User: What surface does this 88-residue minibinder cover on its target, a putative restriction endonuclease domain-containing protein from Roseateles?

Target: MAYPQTTKQCMTSDEFLAWSSDDGLRYELIDGQTIVMQTPIDRHQTVMGNIWLACRQHLKDTACTAYMALDVRVDDANCLVPDVFVTCGREDKATPRGKTHVPLVVEVLSPSTAAFDRNGKFARYRRLPALCEYMLVDVERLSTEVHRRCPDGAWEVLRHSAADIVELMSIDLQLRGDLIFADLERAA

Starting binder: NSDGPPRIRVEEVPFIEDGDEVTVFTFTLDTDDPAALDFPKDVMITNTGLNVTVDPDGNVFVSSDDPDEVVSIEVLPGNIYVVTIRRR

Predicted starting complex, target first:
């Protein structure tokens, strides 16, 4: 007795990373489905750039590199694009898209995507075996949350205000809040 | 680090019970300040994906938009919040 199959075929991460849409849009792969990425606004670009630049300068001459707008391969059905992330893996140097050894992910929240950024992405990023810290930046509140993996497998979550120094233990960086939120008045 | 920023410890325990996928999240807060409850709410949302609300008395409620999920929250002594998600 055979039952009909109604499941639509999903794209794998390998298929996604080889794929070109030809429509000029950027995509993520979420549970096998391609999802169009939203265009960021100036305030989010400013904060994203501030954090990327700080990480890039700090990591100079190390084995680690900070990226913006590049794929992270979480598993066989999920490829996400963090606002900023760091990879320290030698194997990732030979992998143009779909980095896998990612100790730090940073997401800058927007009003239009805040719920998805809070509850849709972290559950997937946690599957990355190298992930040590997940940082959420709230440009409305001028605050940050850092989710940090503990040695016993639990997570510790710290919230910082705009005046605080944010410790990113995964890359040994103390990131000042006034640097994270610099130049927002000019960008507004 | 009692002098540091507010912090929350999160533990996640997944298991199978009677064929159901069950996940238990435990959130342990280092403060009982009611004015700080927006942080625990945000952390619960980020980790569970549930709808989380806090009433004026500081009570926390959870619900799921997924009809296949049954969710609950329990508050234990010591600023501990236990969220259970059961999926058939």
């Amino acid at each position: 007795m055979a039952y009909p199959q109604t499941t639509k075929q999903c794209m794998t991460s390998d298929e996604f990373l080889a794929w070109s849409s030809d429509d000029g849009l950027r995509y993520e792969l979420i549970d096998g489905q391609t999802i169009v990425m939203q265009t960021p606004i100036d305030r989010h670009q400013t904060v994203m750039g501030n954090i990327w630049l700080a990480c890039r300068q700090h990591l100079k001459d190390t084995a680690c590199t900070a990226y913006m707008a590049l794929d992270v391969r979480v598993d066989d059905a999920n490829c996400l694009v963090p606002d900023v992330f760091v990879t320290c893996g030698r194997e990732d140097k030979a992998t143009p898209r779909g980095k896998t050894h990612v100790p730090l992910v940073v997401e800058v929240l927007s009003p239009s995507t805040a719920a998805f950024d809070r509850n849709g992405k972290f559950a997937r990023y946690r599957r990355l075996p190298a992930l040590c810290e997940y940082m959420l930046v709230d440009v409305e509140r001028l605050s940050t949350e850092v989710h940090r993996r503990c040695p016993d497998g639990a997570w510790e979550v710290l919230r910082h205000s705009a005046a605080d120094i944010v410790e990113l233990m995964s890359i040994d960086l103390q990131l000042r809040g006034d640097l994270i939120f610099a130049d927002l008045e000019r960008a507004a | 680090n009692s002098d540091g920023p507010p912090r929350i410890r999160v533990e996640e325990v997944p298991f199978i019970e009677d064929g159901d996928e069950v996940t238990v999240f435990t959130f342990t807060l280092d403060t009982d300040d009611p004015a700080a409850l927006d942080f625990p709410k945000d952390v619960m949302i980020t980790n569970t994906g549930l709808n989380v609300t806090v009433d004026p008395d500081g009570n926390v409620f959870v619900s799921s938009d997924d009809p296949d999920e049954v969710v609950s929250i329990e508050v234990l002594p010591g600023n501990i919040y236990v969220v259970t998600i059961r999926r058939r």

Model: It covers a sheet edge and a neighbouring helix. The binder's first strand pairs with the target's backbone at W155 and V157, while its helix lies across target F122, E145, H147 and the arginines R118, R141 and R159. All structures and binding changes here are computed predictions, not measurements.

User: Does T31S+N47W improve complementarity with the target?

Model: Yes, predicted binding improves, and this variant becomes the parent sequence. Binder N47, on the helix, touches only target F122. Tryptophan also reaches R126 and W155 and hydrogen-bonds to H147, so its broad ring plausibly fills out this aromatic patch. The loop replacement T31S makes no lasting contact, though its contribution is not isolated.

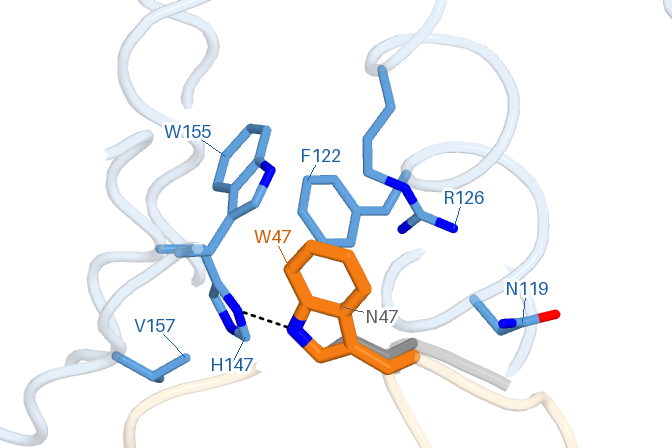
N47W, with the old side chain gray and the new orange, among blue target residues including F122, R126, H147 and W155. Dashes in these pictures mark polar contacts in a single prediction; the text goes by what most predictions agree on, which may be fewer bonds.

User: Say whether P40L+V60F hurts or helps binding.

Model: It helps, by prediction, and both replacements join the parent sequence. Neither binder position 40, in the helix, nor 60, in the fourth strand, holds a target contact before or after, so contacts do not explain the gain. A steadier binder fold is one possibility.

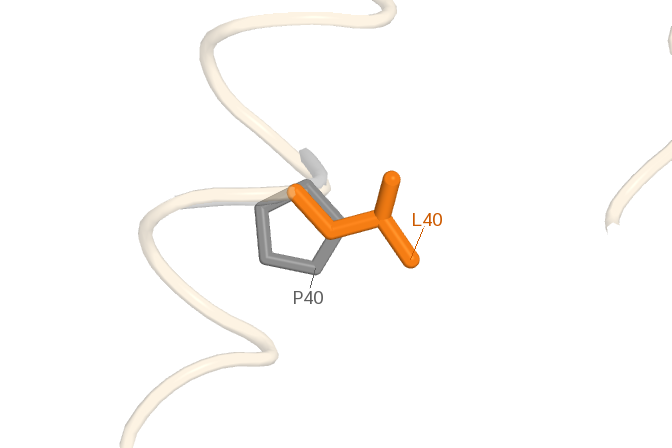
P40L, with no target residue near enough to draw.

User: Would the binder bind better or worse after V43E+T48H?

Model: Worse, the prediction suggests. Binder V43 rests against target V157. Glutamate keeps that contact and hydrogen-bonds to target H147, but brings negative charge near E145, and binder W47 loses its own bond to H147. Repulsion and competition may both contribute. Binder position 48 only grazes target N119 either way.

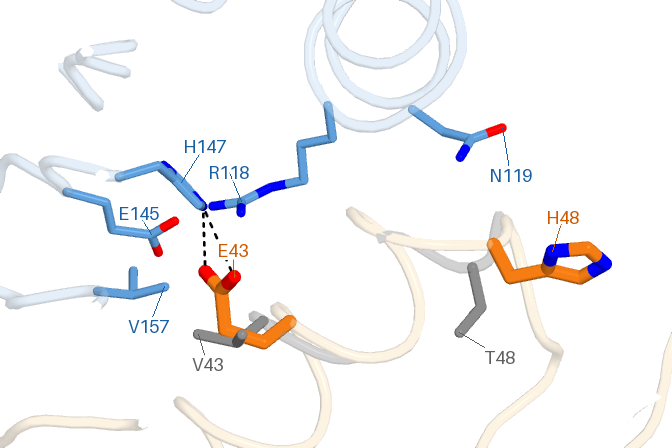
V43E+T48H near target N119, E145, H147 and V157.

User: Does R7L+G49Q strengthen or weaken the complex?

Model: It is predicted to do neither, so the parent sequence stays. On the binder's strand, leucine still lies against target E156 and L158 but gives up the salt bridge to E156. In the loop, binder Q49 meets target G120, while the helix loses backbone hydrogen bonds to target N119. These changes may be minor or may cancel.

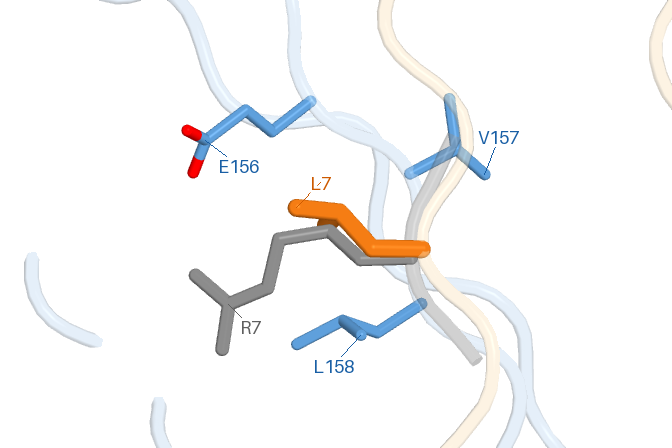
R7L beside target E156, V157 and L158.

User: After R9W+W47Q, how well does this binder bind?

Model: Less well than before, according to the prediction. Binder Q47 hydrogen-bonds to target R126 and H147 but no longer reaches W155. Binder position 9 trades its salt bridge with target D152 for contact with C150 and E156. Either the lost ring or the lost charge pair could be responsible.

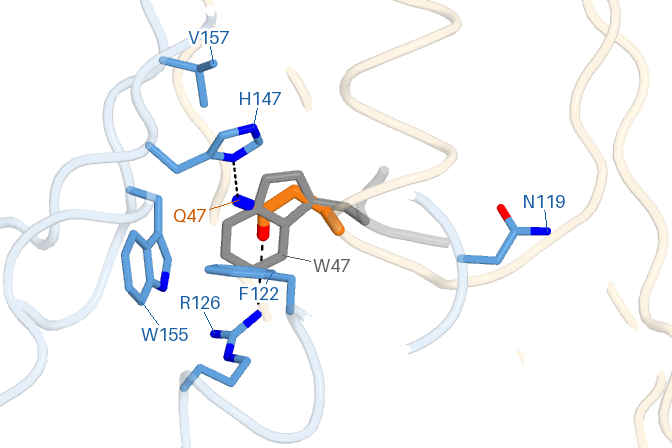
W47Q among target F122, R126, H147 and W155.

User: Relative to the parent sequence, would F39W+D42E be expected to raise or lower binding?

Model: Neither; predicted binding is about the same, and the variant is not kept. On the helix, binder W39 still covers target V157, L158 and R159, and hydrogen-bonds to E145. Binder E42 keeps a salt bridge to target R141 but not R159, and binder D38 loses its bridges. Retaining an aromatic ring and an acid may be enough.

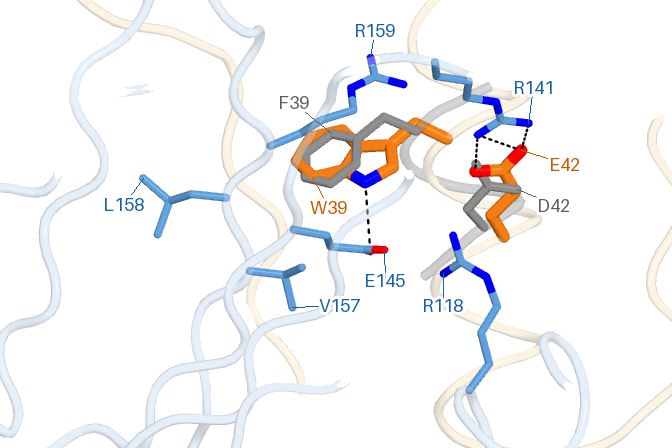
F39W+D42E near target R141, E145, V157 and R159.

User: Does M44I+W47M make the interface more complementary?

Model: No, computed binding worsens. Binder M47 touches target F122 and W155 but loses R126 and the hydrogen bonds to H147 and N119. Binder position 44 has no persistent contact either way. This suggests that hydrophobicity alone cannot substitute for tryptophan's flat ring and NH group, although M44I could also matter.

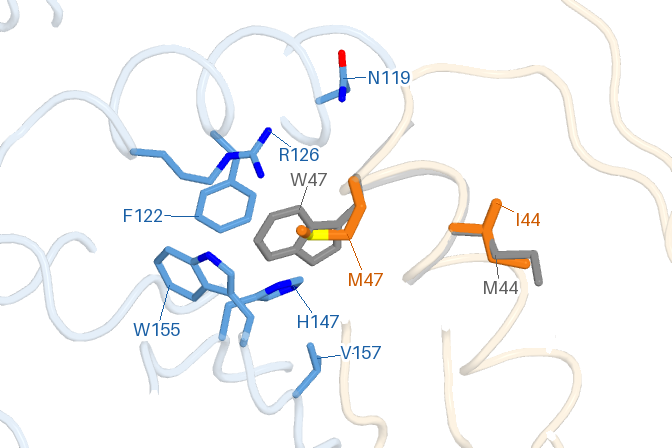
M44I+W47M, shown with target F122, R126, H147 and W155.

User: Does F39E+D42W help or hurt?

Model: It hurts predicted binding greatly. Binder F39 spans target E145, V157, L158 and R159, whereas glutamate touches only R159. Binder W42 cannot form the aspartate's salt bridges to target R141 and R159, and those from binder D38 vanish too. The ring and the acid apparently cannot trade places.

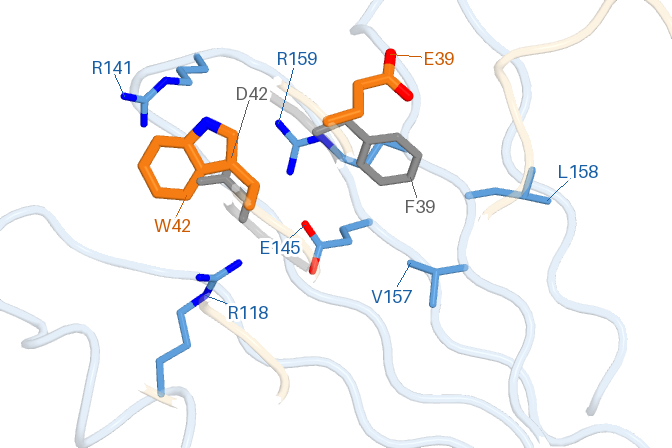
F39E+D42W near target R118, R141, V157 and R159.

User: Would binding be better or worse with E12R+D38H?

Model: Neither, it is expected to be similar, leaving the parent sequence in place. On the strand, binder position 12 goes from pairing with target R126 to facing it with like charge. On the helix, binder H38 loses the bridges to target R141 and R159. These charge pairs seem dispensable, perhaps because water competes for them.

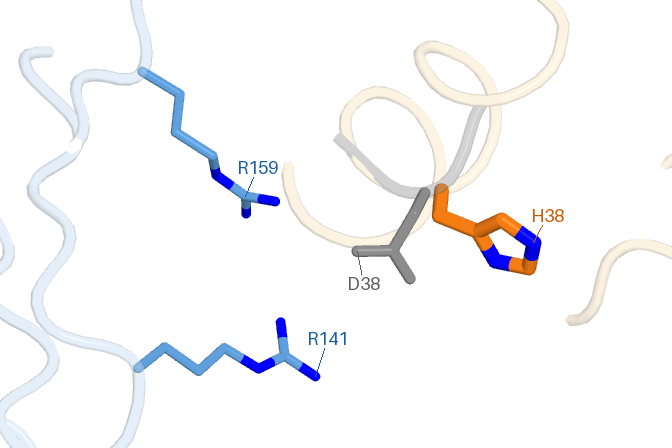
D38H with target R141 and R159.

User: Is the complex stronger or weaker with D38Y+G49Q?

Model: Neither, as modelled, so nothing carries forward. Binder Y38 merely brushes target R159, again suggesting that the aspartate's bridges are optional. Binder Q49 once more meets target G120, while backbone hydrogen bonds to N119 disappear with no evident net cost.

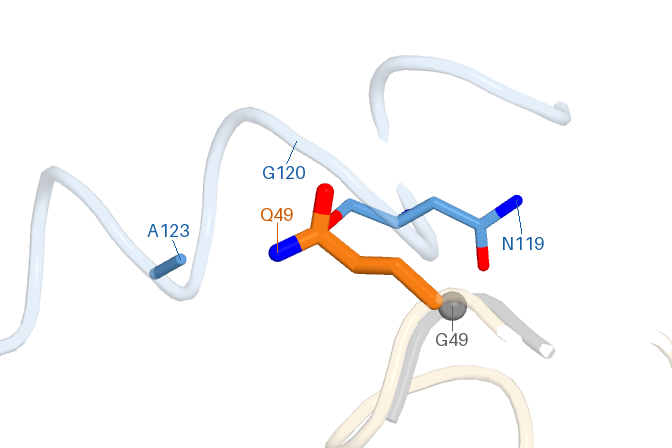
G49Q near target N119, G120 and A123.

User: How well does the binder bind after I16E+S31T?

Model: Probably about as well as before, by prediction, and the parent sequence is retained. Binder position 16, on the first strand, and position 31, returning to threonine in its loop, make no sustained target contact in either form, which fits the neutral result.

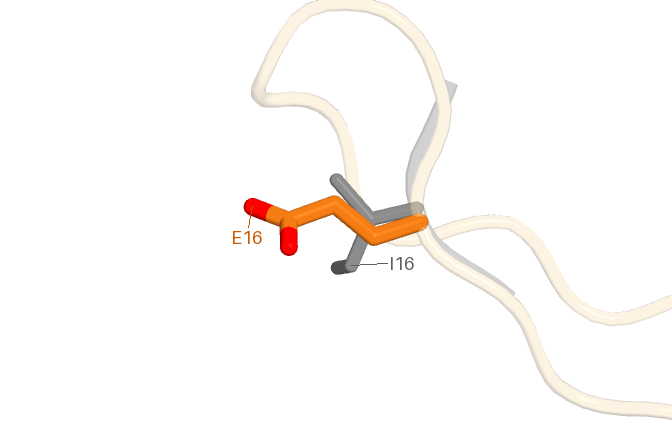
I16E, with no target residue within drawing range.

User: Would E12K+D42K raise or lower binding relative to the parent sequence?

Model: Lower it sharply, the prediction says. The variant cannot be placed reliably on the target, so its new contacts are unknown. Binder E12 pairs with target R126, and binder D42 with target R141 and R159, so lysines would probably be repelled. The tolerance of E12R in another variant points toward D42K, without proving it.

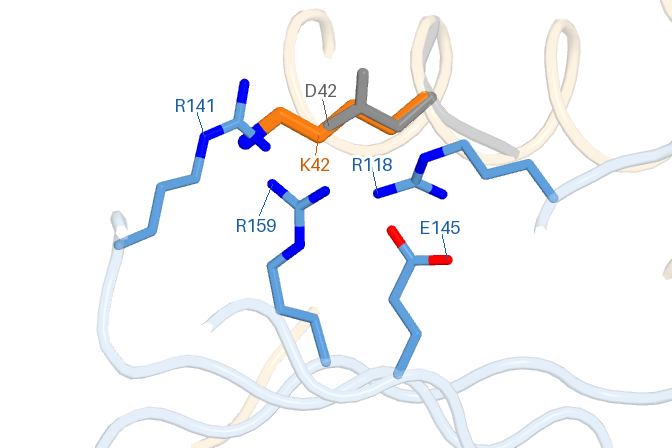
D42K laid onto the parent sequence's pose, near target R118, R141, E145 and R159.

User: Does V10W+E12L improve the fit at the interface?

Model: No, modelled binding is far worse. Binder W10 keeps the backbone hydrogen bond to target W155 and adds packing against W155 and R126, while binder L12 loses the bridge to R126. Binder T46 also leaves target F122, and binder D38 loses its bridges. Extra bulk on the strand may dislodge the helix.

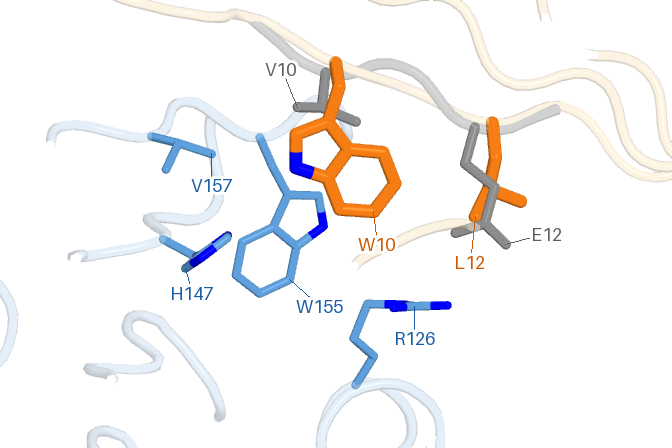
V10W+E12L near target R126, H147, W155 and V157.

User: Say whether V43Y+G49H helps or hurts.

Model: It hurts, with a large predicted loss. Binder Y43 reaches target H147 as well as V157, and binder H49 loses a faint contact with target N119. Binder W47 gains neighbours, but F39 parts from target E145 and binder D38 loses its bridges. The ring may be too large for the valine's place, shifting the helix.

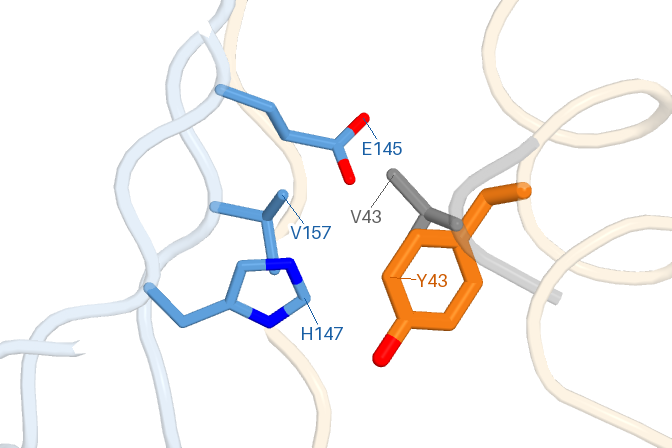
V43Y beside target E145, H147 and V157.

User: Would the binder do better or worse with F39D+T46Y?

Model: Far worse, as computed. Binder D39 gains a salt bridge to target R159 but abandons the phenylalanine's broad packing. Binder T46 hydrogen-bonds to target R118 and N119 and nestles against F122 and H147, whereas tyrosine meets F116, L136 and E145. The new contacts apparently cannot repay the old, though either replacement could dominate.

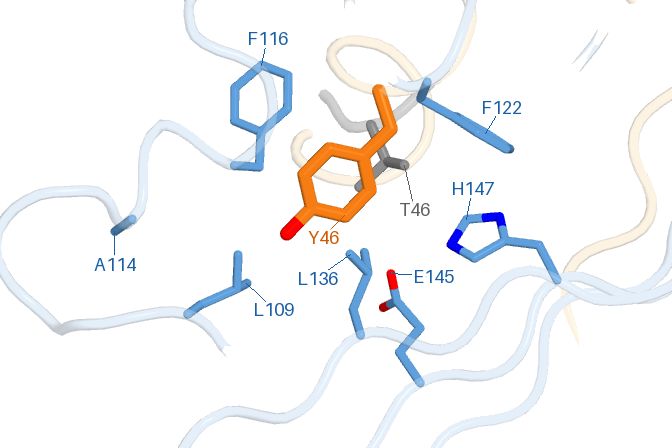
T46Y among target F116, F122, L136, E145 and H147.

User: Does I8W+D42Q strengthen or weaken the complex?

Model: It weakens the predicted complex. Binder W8 preserves the backbone hydrogen bond to target V157. Neutral binder Q42 touches target R118 but lacks the bridges to R141 and R159, and binder D38 loses R141 too. That fits a need for negative charge at 42, though the tryptophan's bulk may contribute.

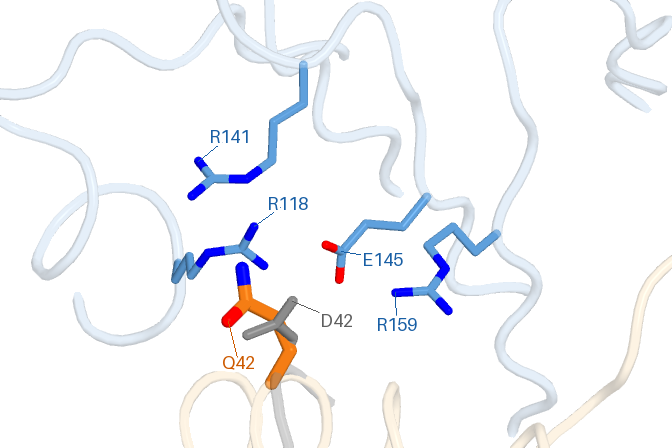
D42Q near target R118, R141, E145 and R159.

User: After R7K+V10Y, how well does it bind?

Model: It is predicted to bind much less well. Binder K7 preserves the arginine's contacts with target E156 and L158, so suspicion falls on binder Y10. It keeps its backbone pairing and adds contacts with target H147, W155, E156 and V157, yet binder T46 leaves target F122, and binder E12 and D38 lose salt bridges. As with tryptophan here, crowding is plausible.

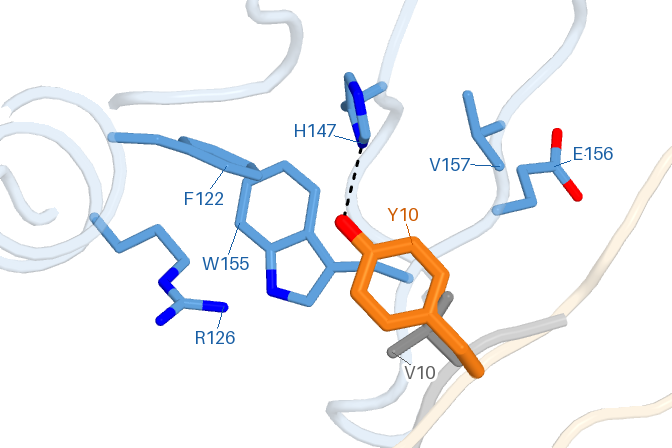
V10Y among target F122, H147, W155 and V157.

User: Which design is best overall?

Model: The variant carrying T31S+P40L+N47W+V60F, which has a confidently modelled interface and is predicted to bind far better than the start.

Final binder: NSDGPPRIRVEEVPFIEDGDEVTVFTFTLDSDDPAALDFLKDVMITWTGLNVTVDPDGNFFVSSDDPDEVVSIEVLPGNIYVVTIRRR

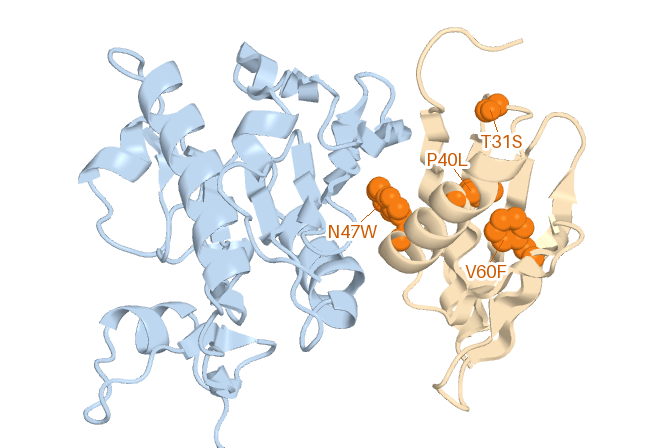
The whole final complex, with the target pale blue, the binder pale orange and side chains that differ from the start as orange spheres.

User: What does this target want from a binder?

Model: The predictions favor a strand that pairs with target V157 and W155 through the backbone of binder positions 8 and 10, with a compact side chain such as valine at 10. On the binder's helix, they favor tryptophan at 47 for target F122, R126, H147 and W155, an aromatic ring at 39 over target V157 to R159, and an acid at 42 facing target R141 and R159. Small side chains, valine at 43 and threonine at 46, appear to let that helix sit close. Binder L40 and F60 help as a pair without steady target contact.

Because the replacements come in pairs, most preferences at single positions are inferences. Salt bridges from binder positions 7, 12 and 38 look negotiable. The predictions argue against large rings at 10, 43 or 46, acids at 39 or 43, a neutral or positive residue at 42, and glutamine or methionine in place of W47. Added contacts seem to be worth little when they disturb how the strand and helix sit together on the target.